A nanobody against the HigA family antidote protein

The nanobody covered a mostly helical surface of its target, an addiction module antidote protein of the HigA family. Two stretches of the target chain came together there, presenting aliphatic and aromatic side chains alongside several acidic ones, with loops bordering the helices.

The target sequence was: MLKRNLPPVHPGEILREDYINEHNLTITEVAEGLGIARANLSAIVNGRAGISPEMAVKLAEAFGNTPQFWGNLQKNYELWHAERTVNRSKIRHFWEEWKSVQPT

The starting nanobody was: QVQLQESGGGLVQAGGSLRLSCTYSGQRRGNPVMGWFRQAPGKERETVATIFRSSGYTQYADAVKGRFTISRDNAKDTVYLEMNSLKPEDTAVYYCASGGDPDFNPESANWGQGTQVTVSS

Here is the predicted structure of the unmutated complex.
Amino acid sequence: MLKRNLPPVHPGEILREDYINEHNLTITEVAEGLGIARANLSAIVNGRAGISPEMAVKLAEAFGNTPQFWGNLQKNYELWHAERTVNRSKIRHFWEEWKSVQPT
Amino acid sequence: QVQLQESGGGLVQAGGSLRLSCTYSGQRRGNPVMGWFRQAPGKERETVATIFRSSGYTQYADAVKGRFTISRDNAKDTVYLEMNSLKPEDTAVYYCASGGDPDFNPESANWGQGTQVTVSS
């Protein structure tokens, strides 16, 4: 049954809800403050685009946290989805130890 | 200025449960994250769990995963820590905190006064 395999929150939702809307900022004024087009920020906060490393640096500067915080949110989101979509059945295993460990 | 008030601490037997509450008041700007920390005698303060108030995104210390649940009720400006399957090792003063991200800079975070949790064997 479905338990702990729910997708992580999209990083754009955290940006939208916890940093922008909670503080009564607008998409327009945040995009201006970041030096980016409003459409680009809108795509991120609506989950249509991810947070690039360059954007992680800008967000960290703007909101006083770290680029690693934003980058890790994005990385975890992308890895969760990749693990569910990549077909691993035909991927070659290159290391002997990777193939298996014999039970005793 | 953010003010935090913890409640719900006490004495409980091992295996028991307890719910901590933290009410939040004052300026929210720059403080989207609430968290619970704990400090046992002779040890450094450590993170227990954090939650983003608006999105509800949570993180937990490995030692409490599966046993503790952080939640919030934004209508009451309150954050909770449900503690189940308590162990003597969970004995500590539990602090509520607010800050800008889950890694909380202790010098810039806002802290409550703490509530004692004691787990007897």
């Amino acid at each position: 049954m479905l338990k702990r395999n729910l997708p992580p929150v999209h990083p754009g939702e955290i940006l939208r809800e916890d940093y922008i809307n909670e503080h009564n900022l607008t998409i327009t004024e945040v995009a201006e403050g970041l030096g980016i087009a409003r459409a680009n920020l809108s795509a991120i906060v609506n989950g249509r685009a991810g947070i690039s490393p360059e954007m992680a640096v800008k967000l960290a500067e703007a909101f006083g946290n770290t680029p690693q915080f934003w980058g890790n949110l994005q990385k975890n989101y992308e890895l969760w989805h990749a693990e569910r979509t990549v077909n691993r059945s035909k991927i070659r295993h290159f290391w002997e130890e990777w193939k298996s460990v014999q039970p005793t | 200025q953010v003010q935090l008030q913890e409640s719900g601490g006490g004495l409980v037997q091992a295996g028991g449960s307890l719910r901590l509450s933290c009410t939040y008041s004052g300026q929210r700007r720059g403080n989207p994250v609430m968290g619970w920390f704990r400090q046992a005698p002779g040890k450094e303060r450590e993170t227990v769990a954090t939650i983003f108030r608006s999105s509800g995104y949570t993180q937990y210390a490995d030692a409490v995963k599966g046993r503790f649940t952080i939640s919030r009720d934004n209508a009451k400006d309150t954050v909770y820590l449900e503690m189940n399957s308590l162990k003597p090792e969970d004995t500590a003063v539990y602090y509520c905190a607010s800050g800008g991200d889950p890694d909380f800079n202790p010098e810039s975070a806002n802290w409550g006064q703490g509530t004692q949790v004691t787990v007897s064997s």

Every structure and effect described here was computed rather than measured. Numbering runs sequentially along each chain, without an antibody scheme, and each mutant was made from the best design so far, called the parent sequence.

At the outset, the nanobody's CDR2 loop made most of the contacts, around Ile14 and Asp18 of the target. CDR1 reached target Tyr19 and His23, while CDR3 lay against target Asn65 and Phe69.

The first mutant had valine in place of Phe52 in CDR2, and predicted affinity decreased. The phenylalanine ring had rested against target Ile14, Asp18, Tyr19 and Phe69, bridging both stretches of the site. With valine, the nanobody could not be placed reliably, perhaps because so short a side chain could not span that surface.

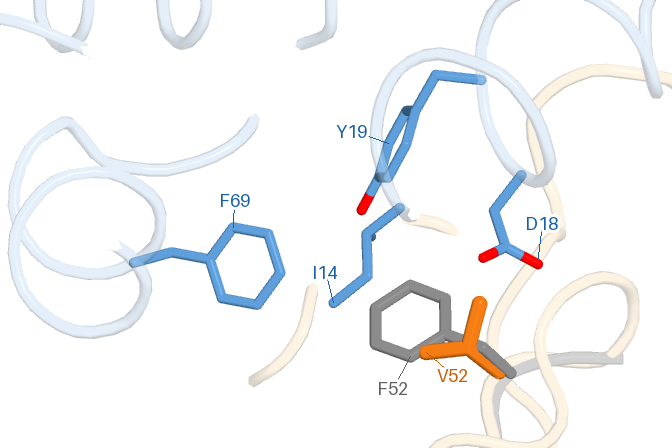
Valine (orange) in place of Phe52 (gray), overlaid on the parent pose, with target Ile14, Asp18, Tyr19 and Phe69 in blue. Throughout, dashed lines are the polar contacts of just the one model drawn; a bond that most other predictions lack is treated as absent in the text.

Valine in place of Ser55, also in CDR2, increased predicted affinity. Serine had touched target Ile14 and hydrogen bonded to Asp18. Valine gave up the side-chain bond, kept the backbone one, and packed against target Glu13, Ile14 and Glu17, suggesting that nonpolar coverage was worth more here than a hydroxyl. Nearby, binder Ser54 gained a hydrogen bond to target Asp18, and binder Tyr57 reached target Pro8. This mutant became the parent sequence.

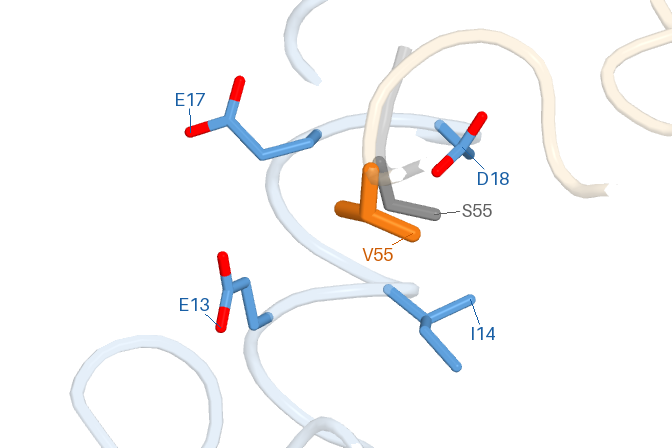
Valine in place of Ser55, beside target Glu13, Ile14, Glu17 and Asp18.

With glycine in place of Val55, predicted affinity decreased sharply, and no dependable binding arrangement emerged. Glycine had no side chain to lay against target Glu13, Ile14 and Glu17, and it may also have loosened the loop. Valine stayed.

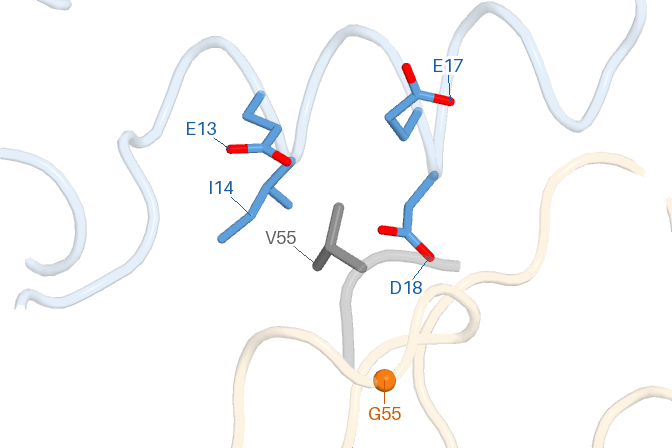
Glycine in place of Val55, overlaid on the parent pose, with target Glu13, Ile14, Glu17 and Asp18.

Asparagine in place of Tyr57 in CDR2 brought a decrease in predicted affinity. Tyrosine had covered a nonpolar patch formed by target Pro8, Val9 and Ile14, whereas asparagine only grazed Ile14. A small polar amide was probably a poor match for that patch. Binder Ser54 also lost its side-chain bond to target Asp18.

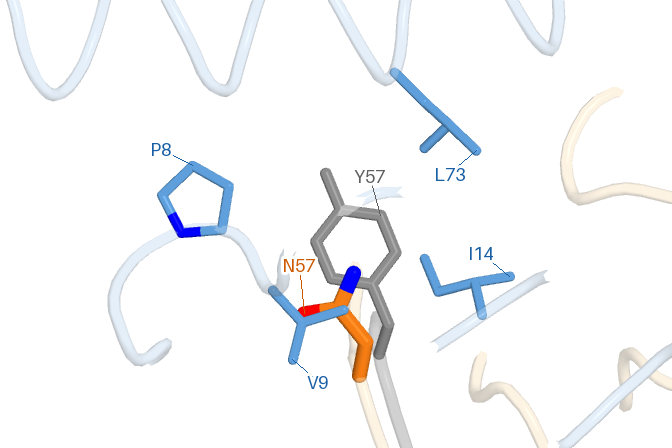
Asparagine in place of Tyr57, near target Pro8, Val9, Ile14 and Leu73.

The next mutant combined leucine in place of Phe52 with glutamine in place of Pro102 in CDR3, and predicted affinity decreased greatly. Both original residues had leaned on target Phe69, so the pair may have removed too much support around that ring. The modelled pose was too uncertain to show new contacts.

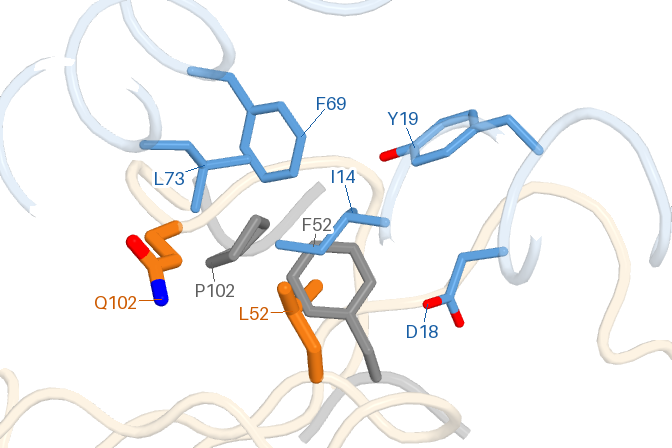
Leucine in place of Phe52 and glutamine in place of Pro102, with target Ile14, Tyr19 and Phe69.

Leucine in place of Phe52 alone decreased predicted affinity too, though less severely, which implied that the glutamine had added to the loss. Of the ring's target partners, leucine retained only Ile14. Binder Tyr57 slipped off target Pro8 and Val9, and binder Asp101 traded contact with target Phe69 for a bond to the target's Thr66 backbone. Hydrophobicity alone seemed insufficient at this position, and phenylalanine was kept.

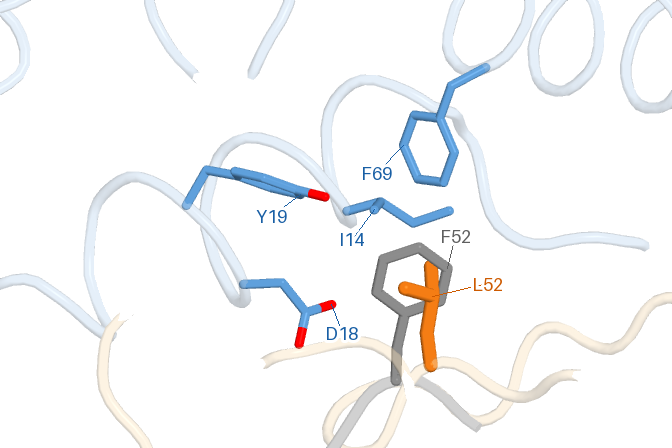
Leucine in place of Phe52, among target Ile14, Asp18, Tyr19 and Phe69.

When glycine stood in place of Ser54 in CDR2, predicted affinity decreased. The backbone bond to target Asp18 survived, but serine's packing against target Glu17 and Asp18 disappeared, as did its side-chain bonds to Asp18 and Glu22. Either loss, or added flexibility, could have been responsible.

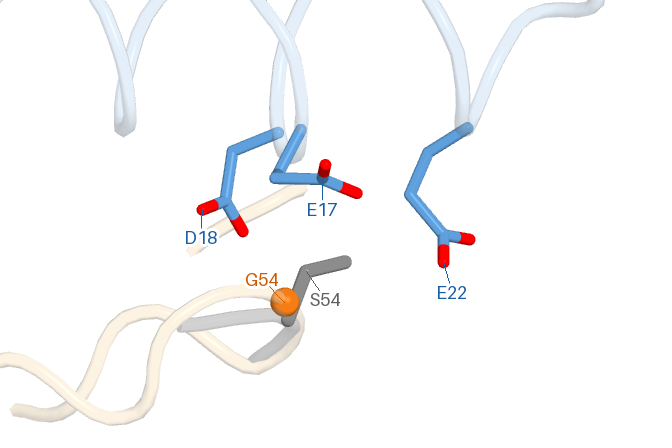
Glycine in place of Ser54, facing target Glu17, Asp18 and Glu22.

Methionine in place of Ser54 left predicted affinity about the same. It also lacked the hydroxyl bonds, but it lay along target Glu17, Asp18 and Glu22, while binder Arg29 gained a bond to the backbone of target His23. Packing could apparently make up for serine's polar contacts. The substitution was not carried forward.

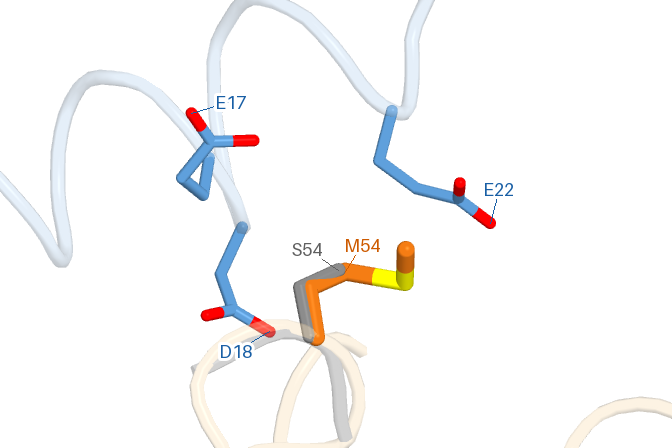
Methionine in place of Ser54, alongside target Glu17, Asp18 and Glu22.

Alanine in place of Ser54, together with asparagine in place of Gly100 in CDR3, increased predicted affinity. Alanine preserved the packing against target Glu17 and Asp18 and the backbone bond to Asp18. Asparagine kept glycine's backbone bond to target Tyr19 and added hydrogen bonds to the target backbone at Phe63 and Gly64. That new anchorage was a plausible explanation, although neither substitution was tested alone. Both entered the parent sequence.

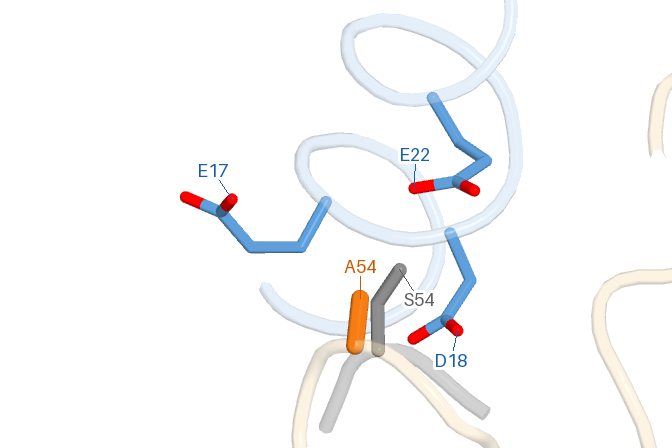
Alanine in place of Ser54, next to target Glu17, Asp18 and Glu22.

Leucine in place of Asp103 in CDR3 made no appreciable difference to predicted affinity. Aspartate had made no lasting contact, while leucine reached target Phe69. The contacts did not explain why this reasonable nonpolar pairing earned nothing, and aspartate remained.

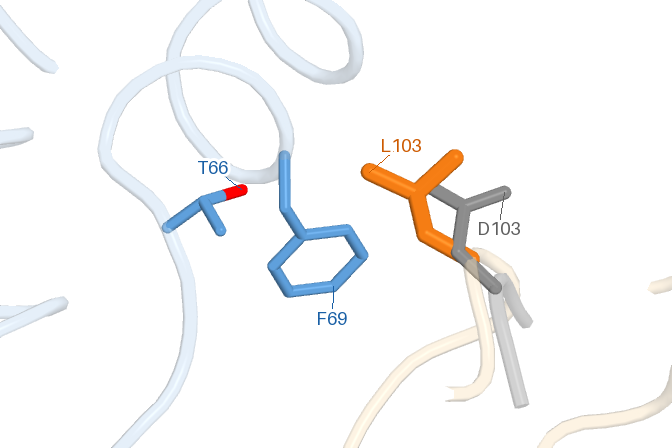
Leucine in place of Asp103, near target Thr66 and Phe69.

In CDR1, leucine in place of Arg29 produced an increase in predicted affinity. Arginine had both touched target His23 and bonded to its backbone. Leucine kept only the packing, and binder Asn100 lost its bond to target Gly64. The contacts therefore offered no clear reason for the gain, though a less flexible side chain may have settled more readily against the histidine. The parent sequence now carried Leu29.

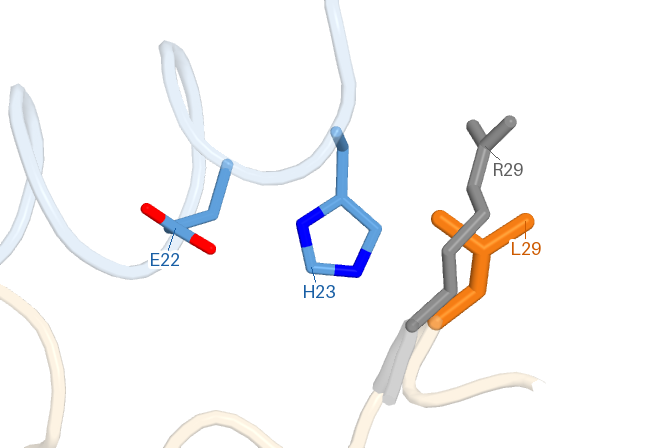
Leucine in place of Arg29, beside target Glu22 and His23.

With arginine in place of Asn105 in CDR3, predicted affinity was essentially unchanged. Asparagine had no consistent partner, and arginine merely brushed target Thr66, probably too lightly to matter. The parent sequence stood.

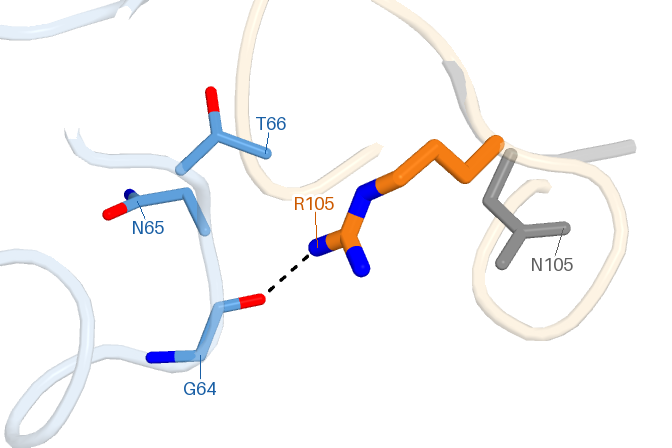
Arginine in place of Asn105, near target Gly64, Asn65 and Thr66.

A mutant with leucine in place of Ala54 and phenylalanine in place of Tyr57 showed a large decrease in predicted affinity. Leucine touched the same acidic target residues as alanine, while phenylalanine held target Val9 and Ile14 but exchanged Pro8 for Leu73. Binder Leu29 left target His23, and binder Asn100 regained its bond to target Gly64. These modest shifts did not account for the size of the loss or reveal which substitution mattered more.

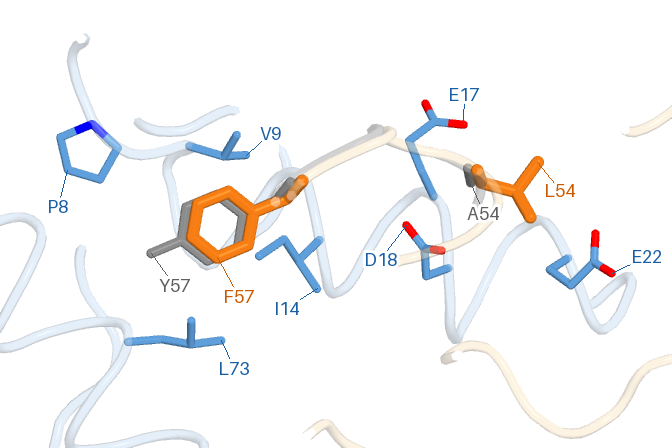
Leucine in place of Ala54 and phenylalanine in place of Tyr57, with target Pro8, Val9, Ile14, Asp18 and Glu22.

Arginine in place of Val55, paired with histidine in place of Asp101 in CDR3, decreased predicted affinity steeply. Arginine formed a salt bridge with target Glu13 and touched Val9 and Glu17, but abandoned valine's contact with Ile14. Histidine met target Asn65 and Phe69 as aspartate had, and binder Arg53 lost its backbone bond to target Asp18. The salt bridge evidently could not offset the combined cost, and neither substitution was kept.

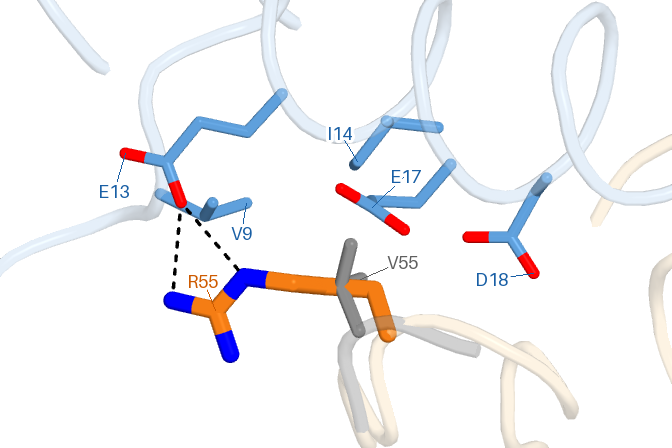
Arginine in place of Val55, among target Val9, Glu13, Ile14, Glu17 and Asp18.

Three CDR3 substitutions then came together: tyrosine in place of Phe104, arginine in place of Asn105 and lysine in place of Ser108. Predicted affinity increased. None of the old residues had held a steady contact. Tyrosine now lay against target Gln68, Phe69 and Asn72 and hydrogen bonded to Asn72, a mixed surface suited to a ring with a polar tip. Arginine bonded to the target's Gly64 backbone and ran along Asn65 and Thr66, while lysine found no regular partner.

Elsewhere, binder Asn100 gained bonds to target Tyr19 and Gly64, binder Phe52 exchanged target Tyr19 for Leu73, and binder Pro102 left target Phe69. Since the arginine alone had been neutral, the gain seemed to need at least one of its companions. All three joined the parent sequence.

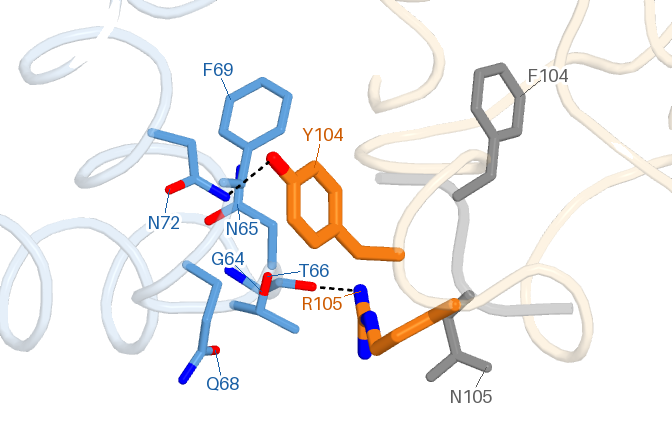
Tyrosine in place of Phe104 and arginine in place of Asn105, with the old binder overlaid on the new pose, beside target Gly64, Thr66, Phe69 and Asn72.

Leucine in place of Tyr57 caused a large decrease in predicted affinity. It lost target Pro8 and Val9 and scarcely reached Ile14, suggesting that the patch needed the breadth of a ring. Among other rearrangements, binder Asn100 lost side-chain bonds to target Tyr19 and Asn65, although binder Arg53 gained a salt bridge to target Glu22.

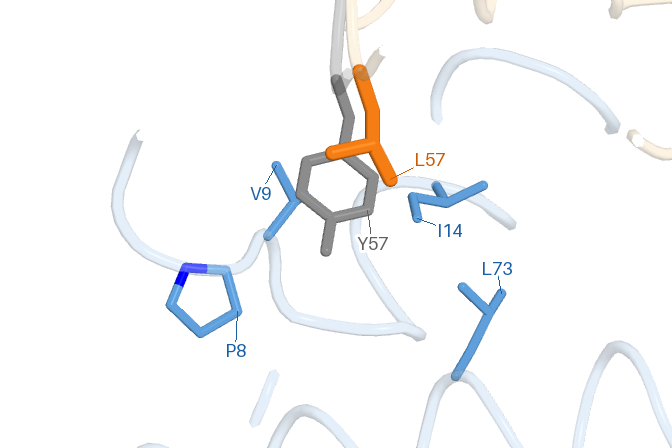
Leucine in place of Tyr57, facing target Pro8, Val9, Ile14 and Leu73.

With phenylalanine in place of Tyr57, this time alone, predicted affinity decreased. The ring still covered target Pro8, Val9 and Ile14, so local contacts did not explain the value of the hydroxyl. The effect may have been indirect, since binder Phe52 moved from target Leu73 to Tyr19 and binder Asn100 lost its side-chain bond to target Tyr19. Tyrosine was retained.

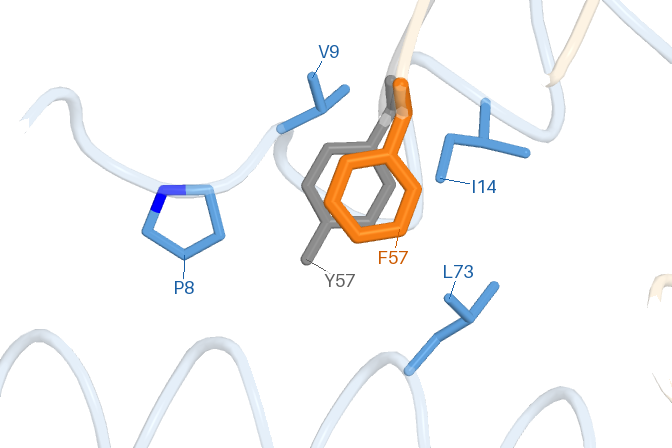
Phenylalanine in place of Tyr57, with target Pro8, Val9, Ile14 and Leu73.

Another mutant carried isoleucine in place of Val33 in CDR1, asparagine in place of Tyr57 and glutamate in place of Asp101. Predicted affinity decreased greatly, and the pose shifted. Valine had touched target Phe69, whereas isoleucine only skimmed Tyr19. Asparagine kept just Val9 of the target's nonpolar patch, while glutamate preserved aspartate's bonds to target Thr66. Losing tyrosine probably contributed, as it had before, but the shares could not be separated, and the mutant was set aside.

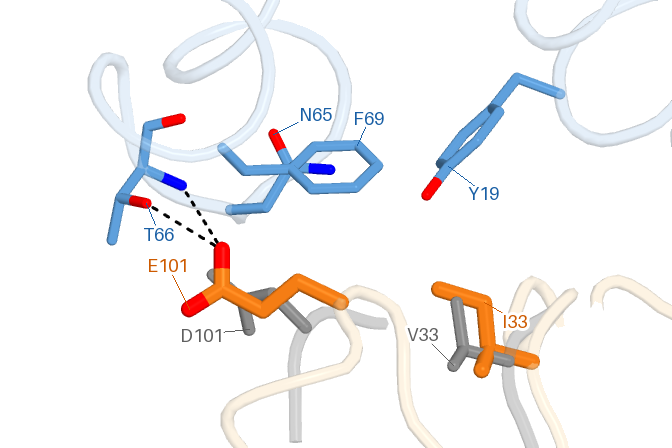
Glutamate in place of Asp101 and isoleucine in place of Val33, near target Tyr19, Asn65, Thr66 and Phe69.

The best design overall thus carried Leu29, Ala54, Val55, Asn100, Tyr104, Arg105 and Lys108. Its interface was modelled with confidence, and its predicted affinity was far above that of the starting nanobody.

Its sequence was: QVQLQESGGGLVQAGGSLRLSCTYSGQRLGNPVMGWFRQAPGKERETVATIFRAVGYTQYADAVKGRFTISRDNAKDTVYLEMNSLKPEDTAVYYCASGNDPDYRPEKANWGQGTQVTVSS

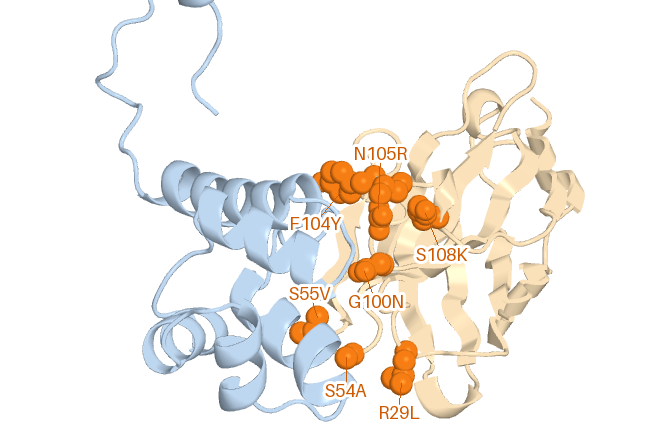
The whole final complex, with the target pale blue, the binder pale orange and side chains that differ from the start as orange spheres.

Taken together, the predictions favored a binder with two aromatic anchors in CDR2: phenylalanine at 52 between target Ile14 and Phe69, and tyrosine at 57 over target Pro8, Val9 and Ile14. They favored compact, nonpolar valine at 55, some side chain at 54, where alanine served, and backbone hydrogen bonds from this loop to target Asp18.

Around that core, the predictions preferred leucine at binder position 29 against target His23. In CDR3 they favored combinations that placed hydrogen-bonding side chains at 100, 101 and 105 along the target backbone from Phe63 to Thr66, with tyrosine at 104 reaching target Asn72. The changes to avoid were smaller replacements for either aromatic anchor and glycine at 54 or 55. An extra contact, even a salt bridge to the acidic helix, was no guarantee of higher predicted affinity.